# Designing a minibinder against an N-acetyltransferase domain

The surface this binder covers brings together the target's N-terminal segment, a nearby loop and the exposed side of a helix. Methionine, leucine and aromatic side chains lie there among lysines, arginine and glutamate. The target is an N-acetyltransferase domain-containing protein from the Terrabacteria group, and the sequence used here may be one domain of it.

Target sequence: MKMFPQLETERFVLRRLTTKDAADLFHYFSNDEVTKYYDLDRFVELREAEELIQKWNSRYLEKRGFRWAITVKAESDRVIGTCGFHNWSKEHYKAEVGYELNPDYWRQGVMTEVLQEILRFGFEDLGLNRIEAYIDPDNIRSRYLLEKTGFHEEGYLKETFFEKNQFVDAVVFALLKKQYEAKRNRQFR

The binder has 86 residues and meets this surface mainly through its second and third helices.

Starting design: SKSNKPLTPAQKITLKIIRTVLEKLIAYLKEAKAKGGKDAFTEAEEQAILIIIFTQHNALDPFDDDNPEVKELVKMLIEATNILDQ

Backbone model:
């Protein structure tokens, strides 16, 4: 019998989100820096965080993705960010990755460490062939993270999304299983 | 593999059992939340309820996701999870 998959890294536990996490999400999602590149405005009510958690957990039950809470080992149940897959296509062996992090934890290698583990899960446990990311062209932090973790830019898509009442461009990044395996082999295991 | 393959008698019984469990679970969750609100369940009780929900979800794994009854049961799983999280 399987539960929602729990993952671990050196510093973090990646677990299912629950309503107890809503206050932590609300805290950092109420910061414009976190929502700047998301298709949502900063949060002003706790209920908005509760609804987002419910949306993400529904995605899992519909077999469309996984969204993990990022928690620090051996401290508390406090959530410092989330990450996961969406638009999971079993037919085409691919998914999109998404993430956000409390700004207090930026530039500490947190999302690099976390993303490496969810890439392992995606390629090795889910059997994905392709993992994609779409980012705002101005999102320099996300570009650096994707390049550092092995993603390759594949294109610039003009006006591909309608977000916050405007058409926006995106840059598409991808990582293929063979590229992941080649990088892993250079690091041996 | 064929997405429209007819269900076997065993599969029909399995889906009926899942529906019955979910109907009873949802009714129970609604009554408990009406009485206790955010305090309806301890952490241990929430975990036990999640185990029940995921057991039913796992029992759907062999079925075609496009089957209309399977889709309805997934909606019931979502309803149960949302009530628990209220």
């Amino acid at each position: 019998m399987k539960m929602f998959p729990q993952l671990e890294t050196e510093r973090f536990v990646l677990r299912r989100l629950t309503t107890k996490d809503a206050a932590d999400l609300f805290h950092y999602f109420s910061n414009d820096e976190v929502t700047k590149y998301y298709d949502l405005d900063r949060f002003v009510e706790l209920r908005e965080a509760e609804e987002l958690i419910q949306k993400w957990n529904s995605r899992y039950l519909e077999k469309r993705g996984f969204r993990w809470a990022i928690t620090v080992k051996a401290e508390s149940d406090r959530v410092i960010g989330t990450c996961g897959f969406h638009n999971w296509s079993k037919e085409h062996y691919k998914a999109e990755v998404g993430y956000e992090l409390n700004p207090d934890y930026w530039r500490q290698g947190v999302m690099t460490e976390v993303l490496q583990e969810i890439l392992r899960f995606g390629f090795e446990d889910l059997g994905l062939n392709r993992i994609e990311a779409y980012i705002d062209p101005d999102n320099i932090r996300s570009r650096y993270l994707l390049e550092k973790t092995g993603f390759h830019e594949e294109g610039y898509l003009k006006e591909t999304f309608f977000e916050k009442n405007q058409f926006v461009d995106a840059v598409v990044f991808a990582l293929l299983k063979k590229q992941y395996e080649a990088k892993r082999n250079r690091q041996f295991r | 593999s064929k997405s429209n393959k007819p269900l076997t008698p065993a599969q029909k019984i399995t889906l009926k059992i899942i529906r019955t469990v979910l109907e009873k679970l949802i009714a129970y969750l609604k009554e408990a939340k009406a009485k206790g609100g955010k305090d309806a369940f301890t952490e241990a009780e929430e975990q036990a309820i999640l185990i029940i929900i995921f057991t039913q979800h796992n029992a759907l794994d062999p079925f075609d996701d496009d089957n209309p009854e399977v889709k309805e049961l997934v909606k019931m799983l979502i309803e149960a999870t949302n009530i628990l999280d209220q």

Each variant makes one or more substitutions in the incumbent, the best design so far, and is compared with it. All structures and effects on binding are computed rather than measured, so they may be mistaken.

1. Q: What does Leu50→His/Val74→Lys/Ile78→Asp do across binder helices 2 and 3? A: It scores far below the starting design, which remains the incumbent. Originally, Leu50 grazes target Met3 and Arg16, Val74 rests against target Glu62, and Ile78 lies over target Ser58, Leu61 and Glu62. The variant cannot be placed reliably on the target. Burying charges where hydrophobic side chains sat is a plausible cost, though the three effects are not separated.

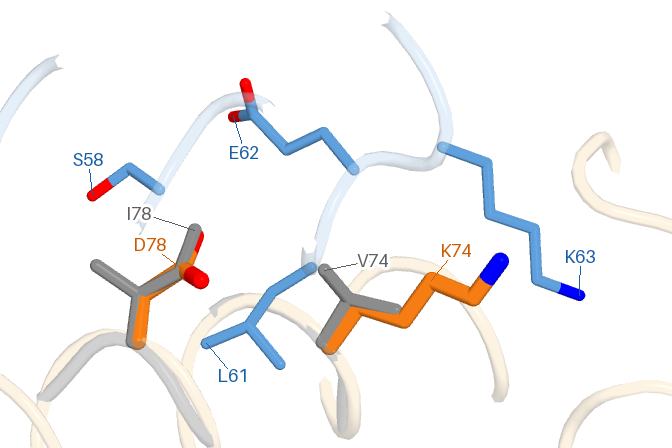
Ile78→Asp and Val74→Lys laid onto the earlier pose, with old side chains in gray, new ones in orange, and target Ser58, Leu61, Glu62 and Lys63 in blue. Here and below, any dashes link polar atoms that lie close in one sampled model; the text counts only contacts that most of the models share.

2. Q: How does Ile51→Phe fare in helix 2? A: It scores above the incumbent and takes its place. Isoleucine touches target Met1 and Met3, whereas phenylalanine touches only Met1, and binder His57 loses contact with target Tyr60. An aromatic ring may fit well against methionine's polarizable sulfur, but the contacts alone do not explain the gain.

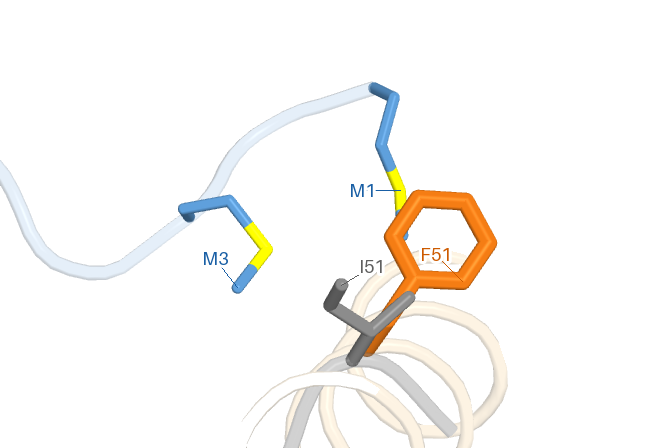
Ile51→Phe beside target Met1 and Met3.

3. Q: What happens with His57→Leu, farther along helix 2? A: The variant scores below the incumbent, so histidine stays. His57 lies against target Leu61 and Lys63 and hydrogen-bonds to the Leu61 backbone. Leucine contacts target Tyr60 and Leu61 without that bond, and binder Asp85 parts from target Thr19. A branched aliphatic side chain may suit this spot less well than a flat ring.

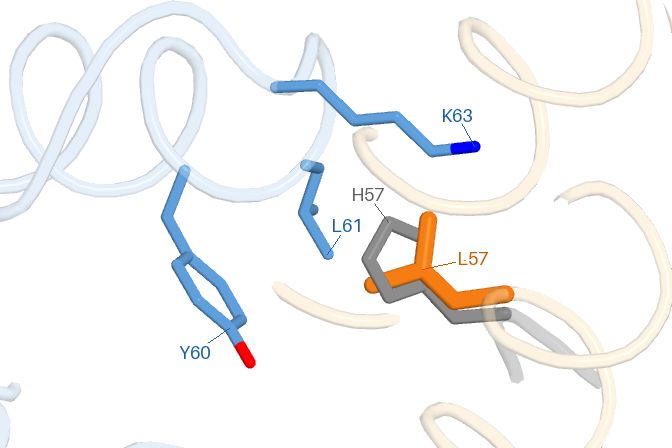
His57→Leu with target Tyr60, Leu61 and Lys63.

4. Q: Where does Phe54→Tyr/Asp61→Met/Leu77→Val land? A: Far below the incumbent, and it is discarded. In helix 2, Phe54 nestles among target Met3, Phe4, Arg16, Tyr60 and Leu61, while Asp61 forms a salt bridge with target Lys63. Leu77, in helix 3, only brushes target Leu61. No dependable arrangement emerges for the variant. A hydroxyl in a largely nonpolar site, the loss of a charge pair or the smaller valine could each contribute.

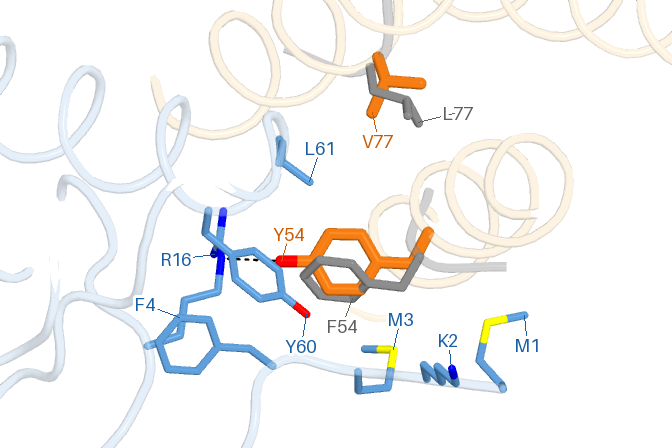
Phe54→Tyr and Leu77→Val near target Met3, Phe4, Arg16, Tyr60 and Leu61.

5. Q: What is the effect of Leu50→Phe in helix 2? A: It scores below the incumbent and is not kept. Leucine has only marginal contact with target Met3 and Arg16, while the ring settles against Arg16. That closer contact does not account for the decline, although a bulky nonpolar group may be a poor fit beside this charged residue.

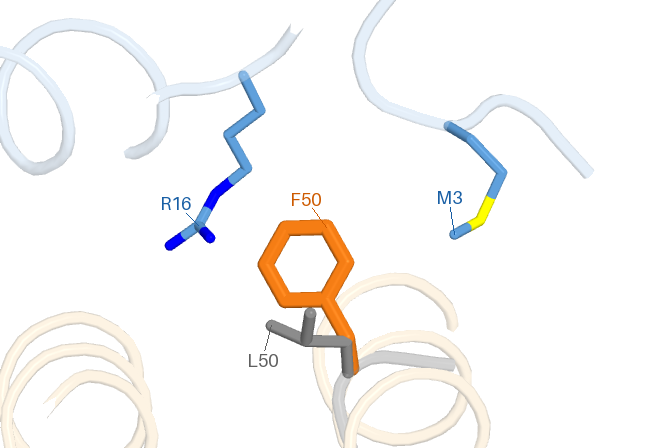
Leu50→Phe next to target Met3 and Arg16.

6. Q: How does Val74→Lys do on its own? A: This variant scores far below the incumbent, and valine stays. Val74 sits against target Glu62, so a lysine might seem to offer a salt bridge, yet the modelled binder no longer has a well-defined position. The spot probably favors a compact nonpolar side chain over a long charged one. This substitution could have been enough to sink variant 1.

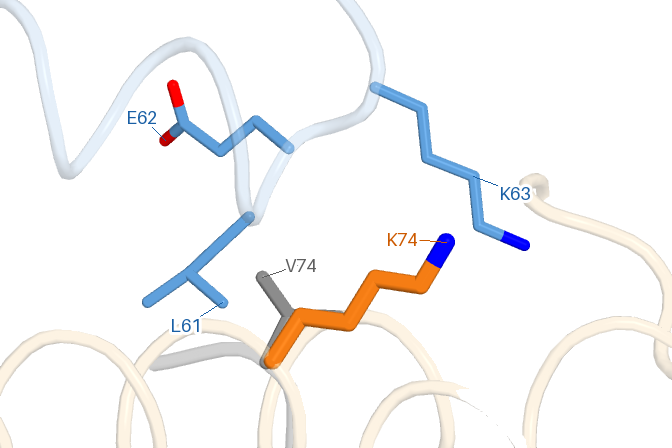
Val74→Lys laid onto the earlier pose, with target Leu61, Glu62 and Lys63.

7. Q: What comes of Asp65→Glu, in the loop between helices 2 and 3? A: It scores about level with the incumbent, which keeps its place. Aspartate forms salt bridges with target Lys63 and Lys90. The longer glutamate pairs with target Arg64 and Lys90 while still touching Lys63. With several basic residues in reach, the acid seems to trade one partner for a comparable one.

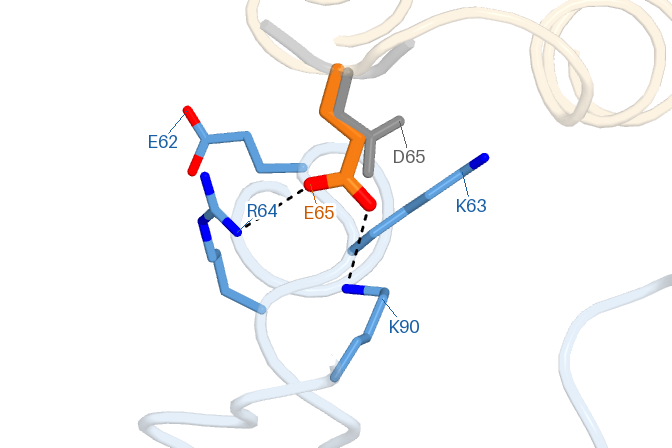
Asp65→Glu among target Glu62, Lys63, Arg64 and Lys90.

8. Q: How does Thr81→Leu in helix 3 compare? A: The variant scores above the incumbent and is carried forward. Threonine hardly reaches target Arg16 and Leu61, whereas leucine lies against both and against target Asn57. The larger hydrophobic side chain probably fills space left open by threonine, outweighing a lost contact between binder Asp85 and target Thr19.

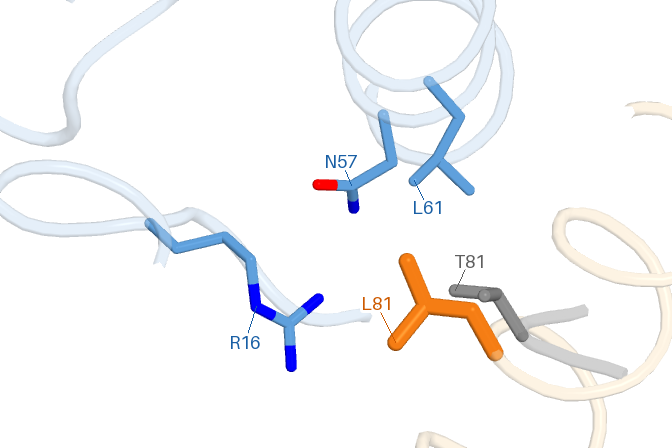
Thr81→Leu with target Arg16, Asn57 and Leu61.

9. Q: What follows from Phe54→Asp/His57→Tyr/Val74→Arg? A: It scores far below the incumbent and is dropped. Asp54 keeps contact with target Met3 and pairs with Lys63, but gives up Phe4 and Tyr60. Tyr57 touches target Leu61 and Glu62 without the backbone hydrogen bond, and Arg74 loses valine's hold on those two residues.

The whole binder shifts. Among other changes, its Lys38 gains a salt bridge with target Glu50, while its Glu46 and Asn58 lose their bonds to target Lys20 and Lys2, respectively. Putting charges at two hydrophobic positions is a likely cause, consistent with variant 6 at position 74.

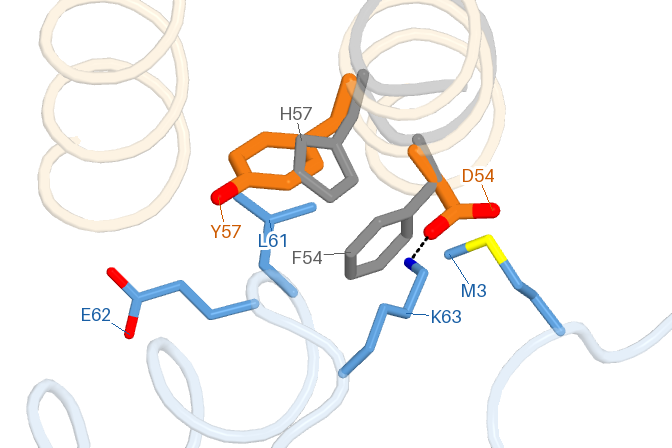
Phe54→Asp and His57→Tyr with target Met3, Leu61, Glu62 and Lys63, the old binder laid onto the new pose.

10. Q: Where does Leu50→Glu/Lys75→Gln/Leu84→Val land? A: It scores above the incumbent, and all three substitutions are kept. Glu50 turns leucine's glancing contacts into a salt bridge with target Arg16 and firmer contact with Met3. In helix 3, Gln75 hydrogen-bonds to target Glu62, where lysine had no lasting partner, and position 84 engages the target in neither form. Binder Phe54 also gains contact with target Leu61. The new polar pairings plausibly explain the gain, but neither is tested alone.

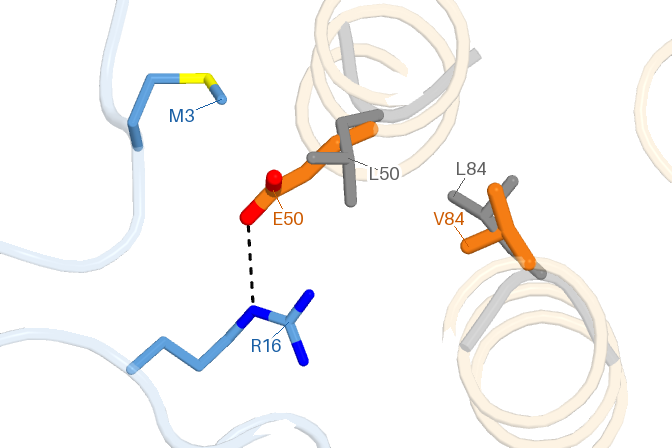
Leu50→Glu and Leu84→Val, shown with target Met3 and Arg16.

11. Q: What does Leu60→Phe do, late in helix 2? A: The result scores far below the incumbent, so leucine remains. Leu60 only skims target Lys63, yet with phenylalanine the complex cannot be modelled with confidence. So slight a contact does not explain the drop; the ring might instead disturb the binder's own packing.

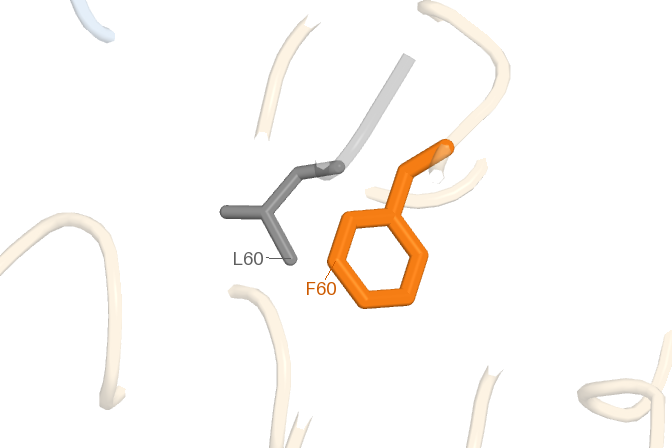
Leu60→Phe laid onto the earlier pose, with no target residue near enough to draw.

12. Q: How does Asp85→Ser fare near the binder's C-terminus? A: It scores far below the incumbent and is set aside. Asp85 forms a salt bridge with target Arg16, touches Thr18 and makes a backbone hydrogen bond with Thr19. Serine contacts only target Gln54. Some contacts appear elsewhere, but binder Glu46 and Asp61 lose their salt bridges to target Lys20 and Lys2, and binder Phe51 leaves target Met1. The aspartate appears to be an anchor that helps align the wider interface.

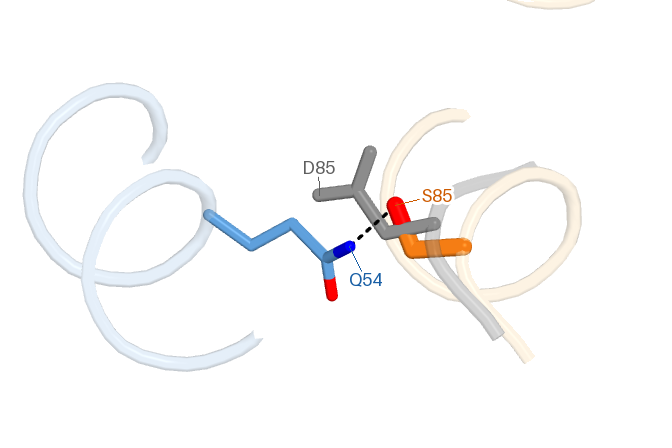
Asp85→Ser with target Gln54, the old binder laid onto the new pose.

13. Q: What happens with His57→Phe? A: The two designs score about the same, and histidine is retained. Phenylalanine gives up the hydrogen bond to the target's Leu61 backbone but spreads its contact from Leu61 to Tyr60 and Lys63. The bond therefore looks replaceable: a broad ring may compensate in a way that the leucine of variant 3 does not.

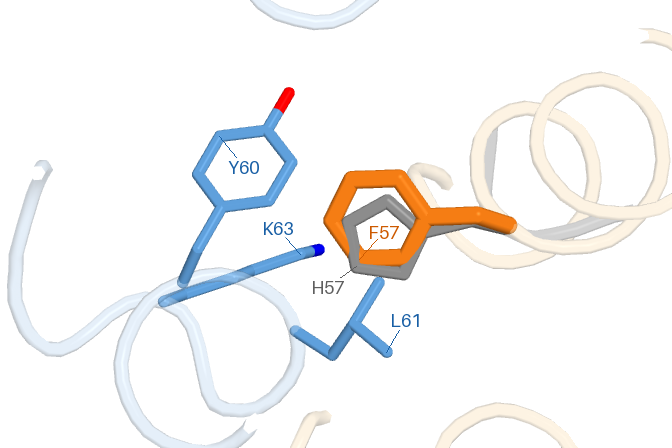
His57→Phe against target Tyr60, Leu61 and Lys63.

14. Q: What is the effect of Phe51→Ile/Gln75→Lys/Leu81→Thr, which restores three starting residues? A: It scores below the incumbent, which stands. Ile51 touches target Met3 as well as Met1, but Lys75 loses the hydrogen bond to target Glu62. Thr81 leaves target Asn57 and scarcely reaches Arg16 and Leu61. The result agrees with variants 2 and 8, though it does not isolate the contribution of Gln75.

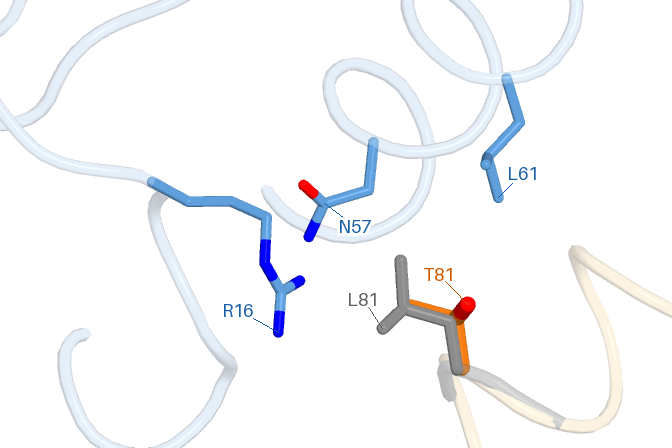
Leu81→Thr beside target Arg16, Asn57 and Leu61.

15. Q: How does Glu46→Leu/Phe51→Ser/Asp61→Ser do, all along helix 2? A: This combination scores far below the incumbent and is not adopted. Leu46 cannot keep the salt bridge to target Lys20, Ser51 loses target Met1, and Ser61 gives up the salt bridges to target Lys2 and Lys63. Gains elsewhere, including a pairing of binder Glu43 with target Lys20, apparently cannot offset the combined loss of charge matching and hydrophobic contact.

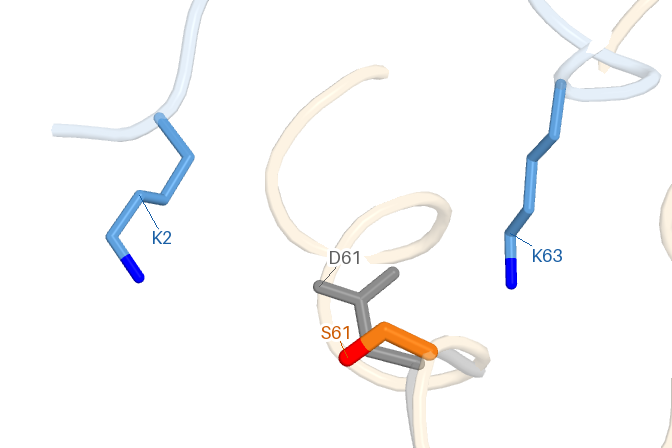
Asp61→Ser with target Lys2 and Lys63.

The best design overall is variant 10, which carries Leu50→Glu/Ile51→Phe/Lys75→Gln/Thr81→Leu/Leu84→Val. It scores far above the starting design, and its interface is predicted with confidence.

Final design: SKSNKPLTPAQKITLKIIRTVLEKLIAYLKEAKAKGGKDAFTEAEEQAIEFIIFTQHNALDPFDDDNPEVKELVQMLIEALNIVDQ

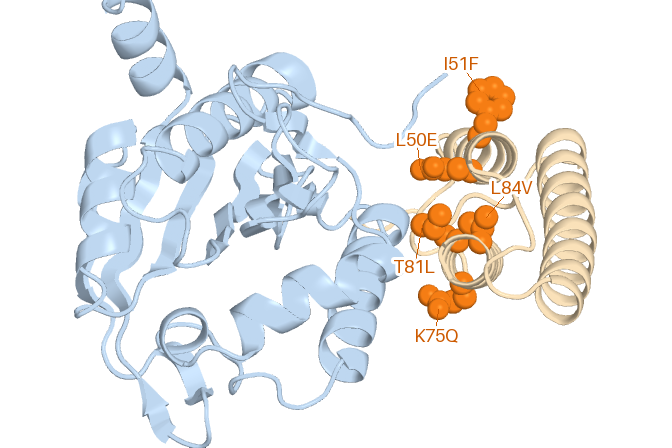
The final complex, with the target in pale blue, the binder in pale orange, and side chains that differ from the start as orange spheres.

Against this target, the predictions favor a hydrophobic center. Binder Phe54 covers target Met3, Phe4, Tyr60 and Leu61, while binder Val74, Ile78 and Leu81 gather around that same Leu61. Single substitutions support a ring at binder position 51, beside target Met1, and leucine over threonine at 81. Binder position 57 accepts histidine or phenylalanine better than leucine.

Around that center, they favor acids facing the target's basic residues: binder Glu46 at target Lys20, Glu50 and Asp85 at target Arg16, Asp61 at target Lys2 and Lys63, and either acid at binder position 65. Binder Asn58 and Gln75 add hydrogen bonds to the target's Lys2 backbone and Glu62, although their separate value is untested.

For predicted binding, the binder changes to avoid are a long positive side chain at 74, phenylalanine at 50 or 60, and serine in place of Asp85. More polar residues at 54 or 78 and removal of the acids at 46 and 61 also look unfavorable, though that evidence comes only from combined substitutions.